Scientist: Which surface of RNA polymerase subunit sigma-70 from Bacteroidota does this nanobody cover?

Target: MSEADSKIIEGCIKGKRHAQNKLYGKYAPLMLGVCLRYAKDKAEAEDILQEGFIKIFMNIKSFRSEGSFEGWMKRIIINTAITHIKQNLKYQYHTDIDEIEETHIVPEESGDDDSVVKIPRSQLMSIIQSLPEGYKMVFNLYVFEQLTHKEIAEILGVSVNTSKSQLSKARKLLSTKIAHLTGNKKIAIEG

Starting binder: EVQLVESGGGVVQPGGSLRLSCAASGFTFSLLGIYWYRQAAGIERELIASIVLGVFPGYVDSVKGRFTISRDNSENTMYLQMNSLRAEDTGLYYCAASEELLVLFSGRSDNLYWGQGTLVTVSS

Structure prediction before any mutation:
Amino acid sequence: MSEADSKIIEGCIKGKRHAQNKLYGKYAPLMLGVCLRYAKDKAEAEDILQEGFIKIFMNIKSFRSEGSFEGWMKRIIINTAITHIKQNLKYQYHTDIDEIEETHIVPEESGDDDSVVKIPRSQLMSIIQSLPEGYKMVFNLYVFEQLTHKEIAEILGVSVNTSKSQLSKARKLLSTKIAHLTGNKKIAIEG
Amino acid sequence: EVQLVESGGGVVQPGGSLRLSCAASGFTFSLLGIYWYRQAAGIERELIASIVLGVFPGYVDSVKGRFTISRDNSENTMYLQMNSLRAEDTGLYYCAASEELLVLFSGRSDNLYWGQGTLVTVSS
């Protein structure tokens, strides 16, 4: 952690507005990228980001200098996203599993295709955002946060088998959307 | 700083099997692309396998069907299971990784973290 970052953090601990503005300006673009993976659109991502930074400023006194400050902020942002989305999932869980399956019957795909695919980051983000909330949440936690299925199950309040099933469905749907966008080309190795 | 440590190399007879491990540490963001490269004597490193987003494996034709790449989130470890080994599989095997979303679908050397390599020798 740089000396400049340490001074900004000290100012934020003291509640100084200038320090808060500097911290936000430095890290908001990076943290918005994290929020975009969980949200359905940019408006929701910005709401999560605002809520997350409020929590960062409220809790910055508890940051121990023993870890990555960026990692500490990211954990708060991700937890904020989980809470936000989990509340929506809770309201949807008692409605219908059958509705989810109707919307997301995905043809099985081959993962061994040798086609070369280069996908712009913005298109990949849009495809991830289009995943059903349950698939999107498990996909983000497994792929980007590298959590185990046991950890994901605990966080989301589901079984391990549900976490595995949701990831499998997310993977299949994402692969289908990528193939459709690229004319049936698959992710490939470049030399 | 990200560090990658390969292990599991050794001497094996043709038709045999080895499992290579790549342990990752020291990163602040998730690893989005994980790759295995192979370098035979006098030849540039070649990409032979990848796992993208932790769920999309890819292989070059020469290893397809014989090698399997996987990721274990509980140990931050990537594996390359190598079956039906041949003499031409002899070489130094490197794991490589990327943290950035912008390199998600590229195995290029730019902005990759590299391990030290582990030697695989296939001989009778």
């Amino acid at each position: 952690m740089s000396e400049a970052d340490s001074k900004i953090i000290e100012g934020c601990i003291k509640g100084k507005r200038h320090a808060q503005n500097k911290l936000y300006g430095k890290y908001a673009p990076l943290m918005l990228g994290v929020c975009l993976r969980y949200a359905k659109d940019k408006a929701e991502a910005e709401d999560i980001l605002q809520e997350g930074f409020i929590k960062i400023f409220m809790n910055i006194k508890s940051f121990r200098s023993e870890g990555s400050f960026e990692g500490w902020m990211k954990r708060i942002i991700i937890n904020t996203a989980i809470t936000h989305i989990k509340q929506n999932l809770k309201y949807q869980y008692h409605t219908d599993i059958d509705e989810i399956e109707e919307t997301h019957i995905v043809p099985e795909e081959s993962g061994d295709d040798d086609s070369v695919v280069k996908i712009p980051r913005s298109q990949l983000m849009s495809i991830i955002q289009s995943l059903p909330e349950g698939y999107k949440m498990v996909f983000n936690l497994y792929v980007f946060e590298q959590l185990t299925h046991k950890e994901i199950a605990e966080i989301l309040g589901v079984s391990v088998n549900t976490s595995k099933s949701q990831l499998s469905k997310a993977r299949k749907l994402l692969s289908t959307k990528i193939a459709h966008l690229t004319g049936n080309k698959k992710i490939a190795i470049e030399g | 700083e990200v560090q990658l440590v390969e292990s599991g190399g050794g001497v094996v007879q043709p038709g045999g099997s080895l499992r290579l491990s790549c342990a990752a540490s020291g990163f602040t963001f998730s690893l989005l692309g994980i790759y295995w490269y192979r370098q035979a004597a006098g030849i540039e490193r070649e990409l032979i396998a990848s796992i993208v987003l932790g769920v999309f494996p890819g292989y070059v034709d020469s290893v397809k069907g014989r090698f399997t790449i996987s990721r274990d989130n509980s140990e931050n470890t990537m594996y390359l299971q190598m079956n039906s080994l041949r003499a031409e599989d002899t070489g130094l095997y490197y794991c490589a990784a990327s943290e950035e979303l912008l390199v998600l679908f590229s195995g290029r050397s730019d902005n990759l973290y590299w391990g030290q390599g582990t030697l695989v020798t296939v001989s009778s």

Colleague: It covers a patch of helices and neighbouring stretches of chain. Every structure and binding verdict here comes from computation, not measurement. Numbering is sequential along each chain, without an antibody scheme.

Scientist: In binder CDR1, Ser30 and Leu32 rest against target Phe144, and Ser30 hydrogen-bonds to its backbone. What about p.Ser30Leu + p.Leu32Gln?

Colleague: That candidate comes out behind the start in the prediction, with no reliable placement. Losing the serine hydroxyl or the leucine's nonpolar contact could be responsible.

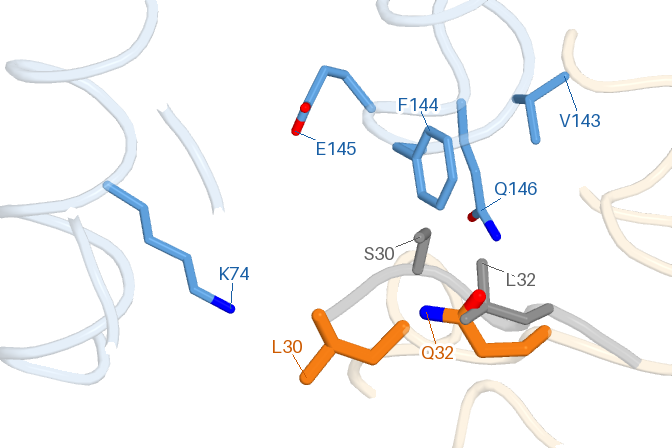
The p.Ser30Leu + p.Leu32Gln sites, with old side chains gray, new ones orange and target residues, including Phe144, blue. Throughout, dashed lines are the polar contacts of just the one model drawn; some don't hold up in repeat predictions, and the text doesn't count them.

Scientist: Gly58 in CDR2 grazes target Ile189. How does p.Gly58Arg fare?

Colleague: It falls behind, and its docking is uncertain. Arginine may need more room than glycine leaves.

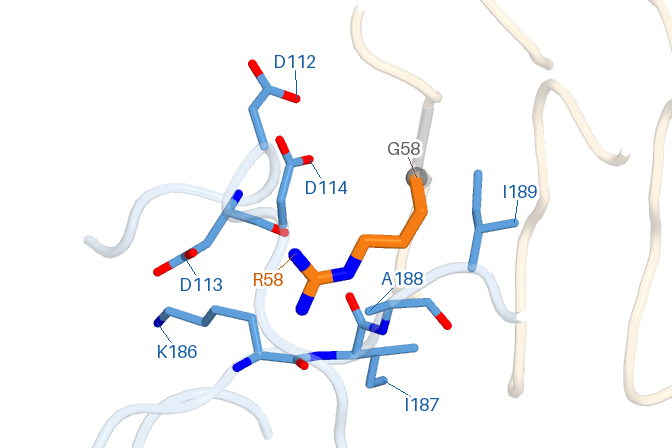
An overlay of p.Gly58Arg with target Ile187 and Ile189.

Scientist: And p.Phe29Tyr, where the CDR1 phenylalanine only brushes target Leu30 and Lys74?

Colleague: It comes out far ahead in the prediction and becomes the current lead. Tyr29 lies against target Arg121, whose charged side chain may suit the more polar ring.

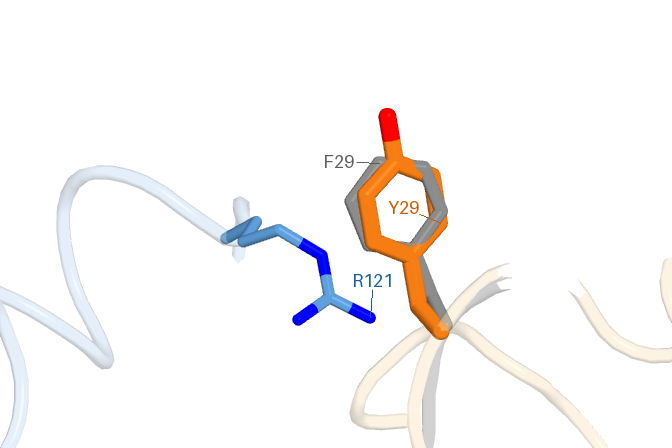
An overlay of p.Phe29Tyr with target Arg121.

Scientist: What about p.Tyr59Leu + p.Phe105Ile? CDR2's Tyr59 shares a backbone hydrogen bond with target Ile189. CDR3's Phe105 shares one with target Ser115 and contacts Lys185 and Lys186.

Colleague: The pair lands far behind the current lead, without a dependable pose. Either aromatic ring might supply support that a smaller, branched side chain cannot.

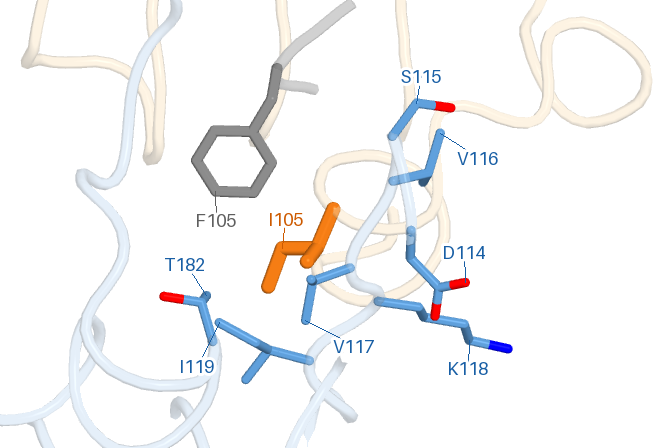
An overlay of p.Phe105Ile with target Asp114 and Ser115.

Scientist: CDR2's Leu53 and CDR3's Leu101 both touch target Leu124, and Leu101 also meets Ile119 through packing and a backbone bond. What does p.Leu53Thr + p.Leu101Met do?

Colleague: The prediction puts it far behind and cannot place it confidently. A small polar threonine and a flexible methionine may fit this hydrophobic patch less snugly.

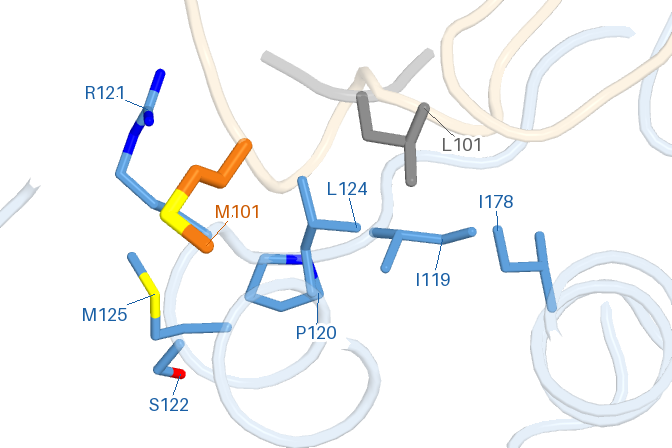
An overlay of p.Leu101Met with target Ile119 and Leu124.

Scientist: How about p.Phe105Arg, replacing that ring beside target Lys185 and Lys186?

Colleague: It comes out ahead and joins Tyr29 in the current lead. Arg105 keeps the backbone bond to target Ser115, contacts Ser115 and Lys185, and hydrogen-bonds to the Lys186 backbone. That added bond plausibly helps.

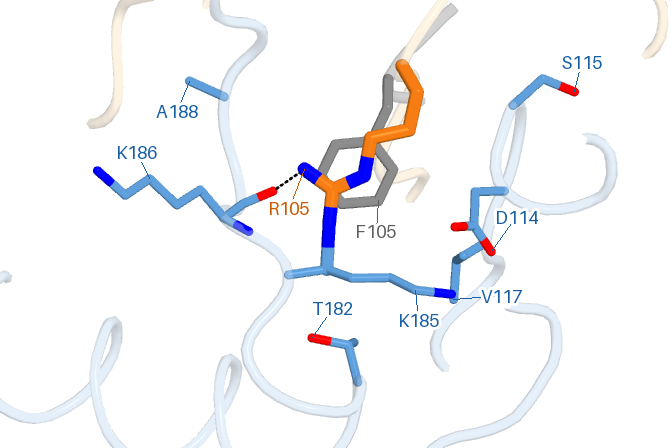
The p.Phe105Arg site with target Ser115, Lys185 and Lys186.

Scientist: The backbone of CDR3's Glu99 bonds to target Arg121. What happens with p.Glu99His?

Colleague: It drops far behind. That bond survives, but binder Ser30 loses target Phe144, and binder Arg105 loses its Ser115 backbone bond and Lys185 contact. Glutamate's negative charge may help position the loop near Arg121.

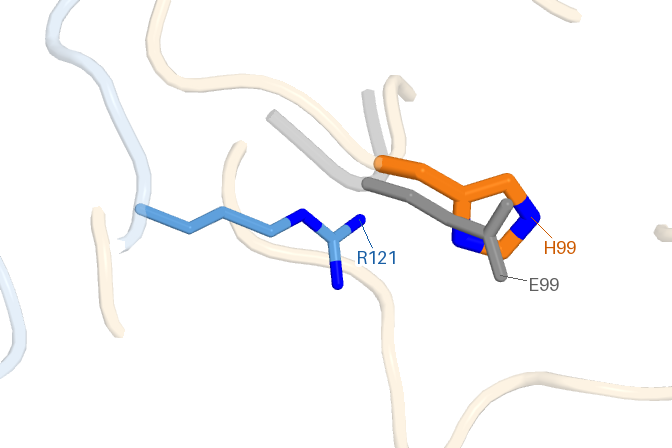
The p.Glu99His site with target Arg121.

Scientist: Consider p.Val52Leu + p.Val103Ile, in CDR2 and CDR3. Both valines touch target Ile187, and Val103 pairs backbones with target Val117.

Colleague: This candidate comes out ahead, so both substitutions enter the current lead. Those contacts persist, although binder Tyr59 loses its backbone bond to target Ile189. Larger side chains may fill the space around Ile187 better, but neither can take the credit alone.

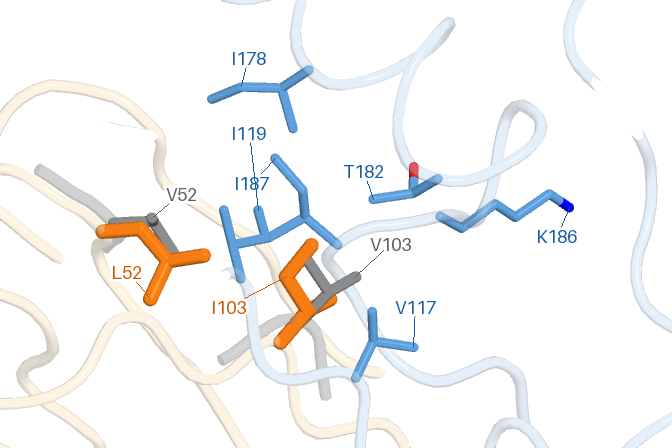
The p.Val52Leu + p.Val103Ile sites with target Val117 and Ile187.

Scientist: Binder Arg105 now touches target Asp114, Ser115 and Lys185, bonding to the Ser115 and Lys186 backbones. What about p.Arg105Pro?

Colleague: It comes out about level, so arginine stays. Proline, lacking a backbone NH, merely grazes target Val116. Gains elsewhere may compensate: binder Tyr29 regains target Arg121, and binder Asp61 forms a backbone bond with target Gly191.

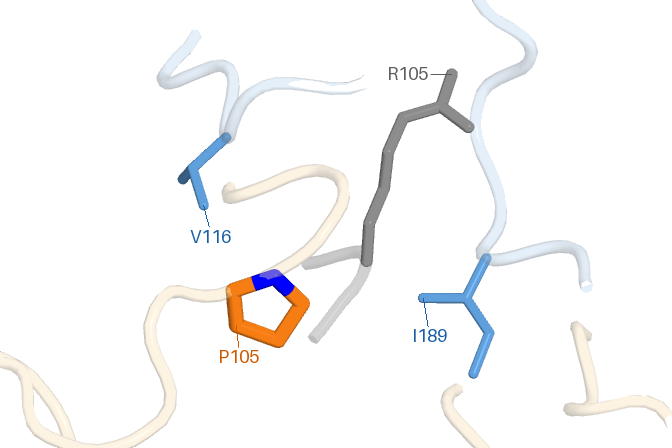
An overlay of p.Arg105Pro with target Val116 and Ile189.

Scientist: And p.Leu101Ile + p.Ser106His in CDR3? Leu101 sits against target Ile119 and Leu124, while Ser106 scarcely reaches target Ser115.

Colleague: That finishes behind. Ile101 keeps the leucine's contacts and the His106 backbone bonds to target Asp114, but binder framework Arg71 stops packing against target Val143. Altered branching or the bulkier histidine might disturb the fit.

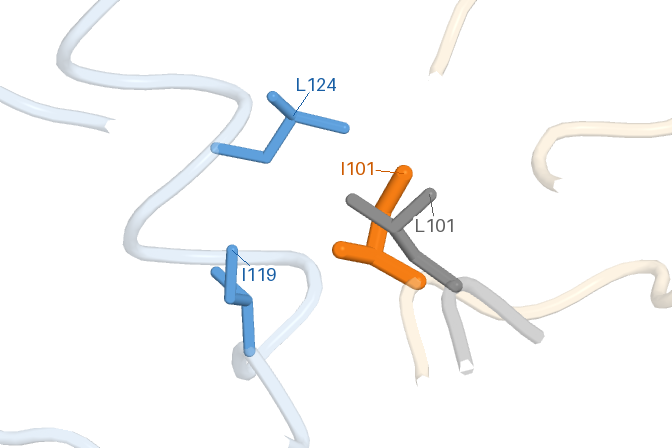
The p.Leu101Ile site with target Ile119 and Leu124.

Scientist: CDR2's Phe56 nestles among target Arg171, Leu174, Ser175 and Ile187. What of p.Phe56His + p.Arg105Glu, which also replaces the arginine beside target Asp114?

Colleague: It comes out far behind in the prediction. His56 bonds to target Ser175 and touches Ile178, but loses the other three partners. Glu105 holds only target Ser115, and packing elsewhere rearranges. Reduced hydrophobic contact and repulsion from Asp114 are both plausible causes.

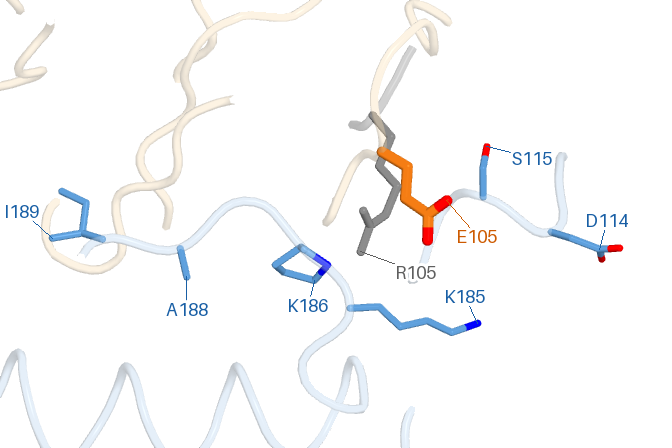
The p.Arg105Glu site with target Asp114, Ser115 and Lys185.

Scientist: Binder Phe56 and Ile103 share target Ile187. How does p.Phe56Leu + p.Ile103Tyr compare?

Colleague: It trails the current lead, and the binder shifts. Leu56 retains only target Arg171 and Ser175, while Tyr103 keeps its backbone bond and leans on target Val117. Both lose Ile187, as does binder Leu52, suggesting a disrupted hydrophobic cluster.

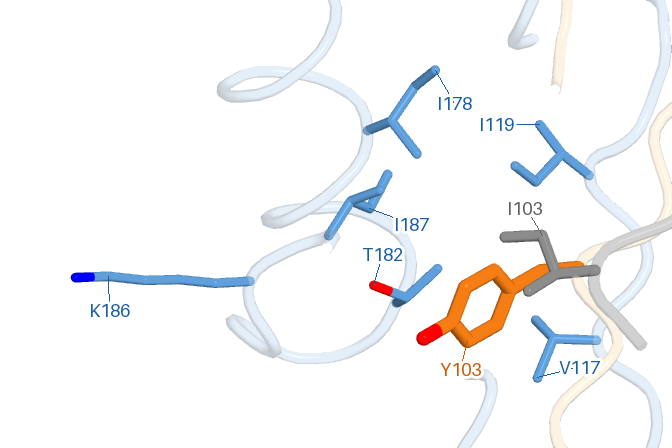
The p.Ile103Tyr site with target Val117 and Ile187.

Scientist: What about p.Ile103Leu alone, at that same contact with target Val117 and Ile187?

Colleague: The prediction is essentially unchanged, and isoleucine stays. Leucine keeps both contacts and adds target Ile119, so either aliphatic shape seems to fit.

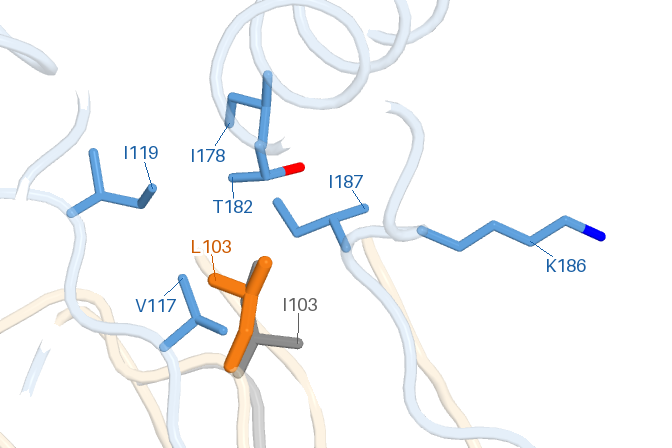
The p.Ile103Leu site with target Val117, Ile119 and Ile187.

Scientist: Binder Leu32 now skims target Arg121, Leu124 and Phe144, while binder Leu101 contacts Ile119 and Leu124. What follows from p.Leu32Trp + p.Leu101Trp?

Colleague: The candidate falls far behind. Trp32 only brushes Arg121, and Trp101 keeps Ile119 but loses Leu124, as does binder Leu53. The large rings may crowd this patch, despite new contacts from binder Leu31 to target Arg121 and Met125.

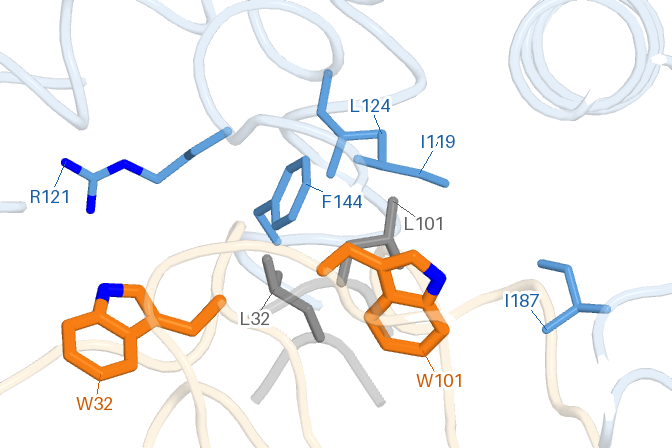
The p.Leu32Trp + p.Leu101Trp sites with target Ile119, Arg121 and Leu124.

Scientist: And p.Phe56Ser + p.Arg105Ser, replacing the ring against target Leu174 and the arginine against target Lys185?

Colleague: That also ends far behind. Ser56 makes just a hydrogen bond to target Ser175, and Ser105 engages only target Ser115. The new polar bonds probably cannot replace the lost packing.

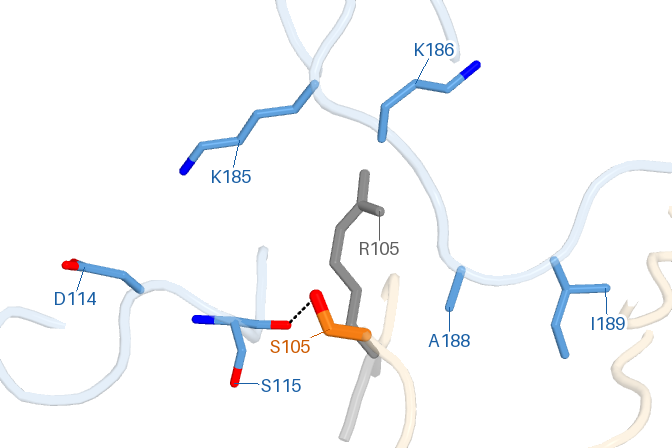
The p.Arg105Ser site with target Ser115 and Lys185.

Scientist: CDR3's Leu104 rests on target Val116. How does p.Leu104Val do?

Colleague: It roughly ties with the current lead and is not kept. Valine still reaches Val116, so the extra length appears unnecessary.

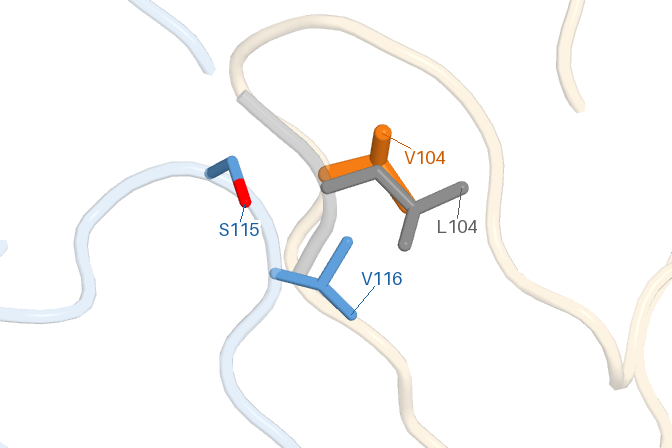
The p.Leu104Val site with target Ser115 and Val116.

Scientist: What about p.Leu32Asn + p.Phe56Gly? The leucine lightly touches target Phe144, and the ring covers the target helix around Leu174.

Colleague: It comes out far behind, with no trustworthy pose. Removing the ring probably costs hydrophobic packing, though asparagine may contribute.

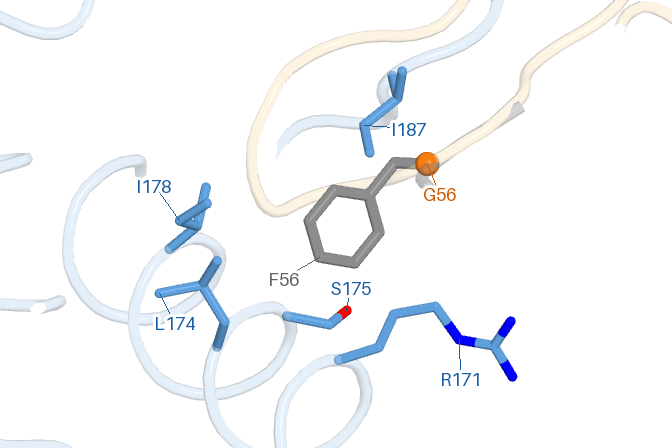
An overlay of p.Phe56Gly with target Arg171, Leu174 and Ser175.

Scientist: CDR3's Arg108 has no consistent target partner. What does p.Arg108Ala change?

Colleague: The two come out about even, and arginine stays. Alanine finds no steady partner either, suggesting this side chain contributes little.

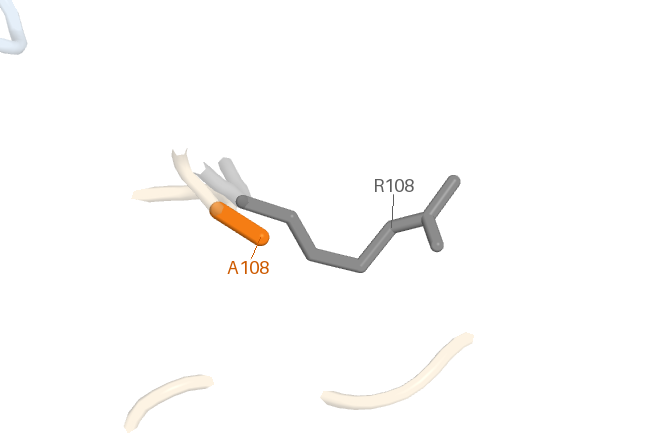
The p.Arg108Ala site, with no target residue near enough to draw.

Scientist: Which design is best overall?

Colleague: The one carrying p.Phe29Tyr + p.Val52Leu + p.Val103Ile + p.Phe105Arg. It comes out far ahead of the start in the prediction, with moderate confidence in its modelled interface.

Its sequence: EVQLVESGGGVVQPGGSLRLSCAASGFTYSLLGIYWYRQAAGIERELIASILLGVFPGYVDSVKGRFTISRDNSENTMYLQMNSLRAEDTGLYYCAASEELLILRSGRSDNLYWGQGTLVTVSS

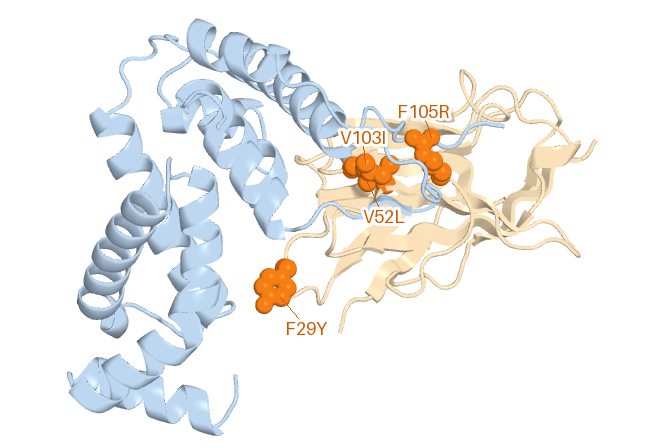
The final complex, with the target pale blue, the binder pale orange and side chains differing from the start as orange spheres.

Scientist: So what does this target want from a binder?

Colleague: The predictions favor a CDR3 that pairs backbones with the target, through binder positions 101, 103 and 105 against target Ile119, Val117 and Ser115. Around it they favor fitted hydrophobic side chains: leucines at 53 and 101 on target Leu124, leucine at 52 and isoleucine or leucine at 103 on target Ile187, and phenylalanine at 56 beside target Leu174. Binder Val55 and framework Arg71 and Asn73 hold the region around target Tyr142, though their roles are untested.

Tyrosine is preferred to phenylalanine at binder position 29, but it ends up against target Leu30, so the Arg121 contact does not fully explain its advantage. Arginine beats phenylalanine at 105, yet proline does about as well, so arginine's bonds appear replaceable.

The predictions argue against histidine for binder Glu99 and arginine for Gly58. They also disfavor replacing binder Leu32, Phe56 or Leu101, although that evidence comes entirely from paired substitutions.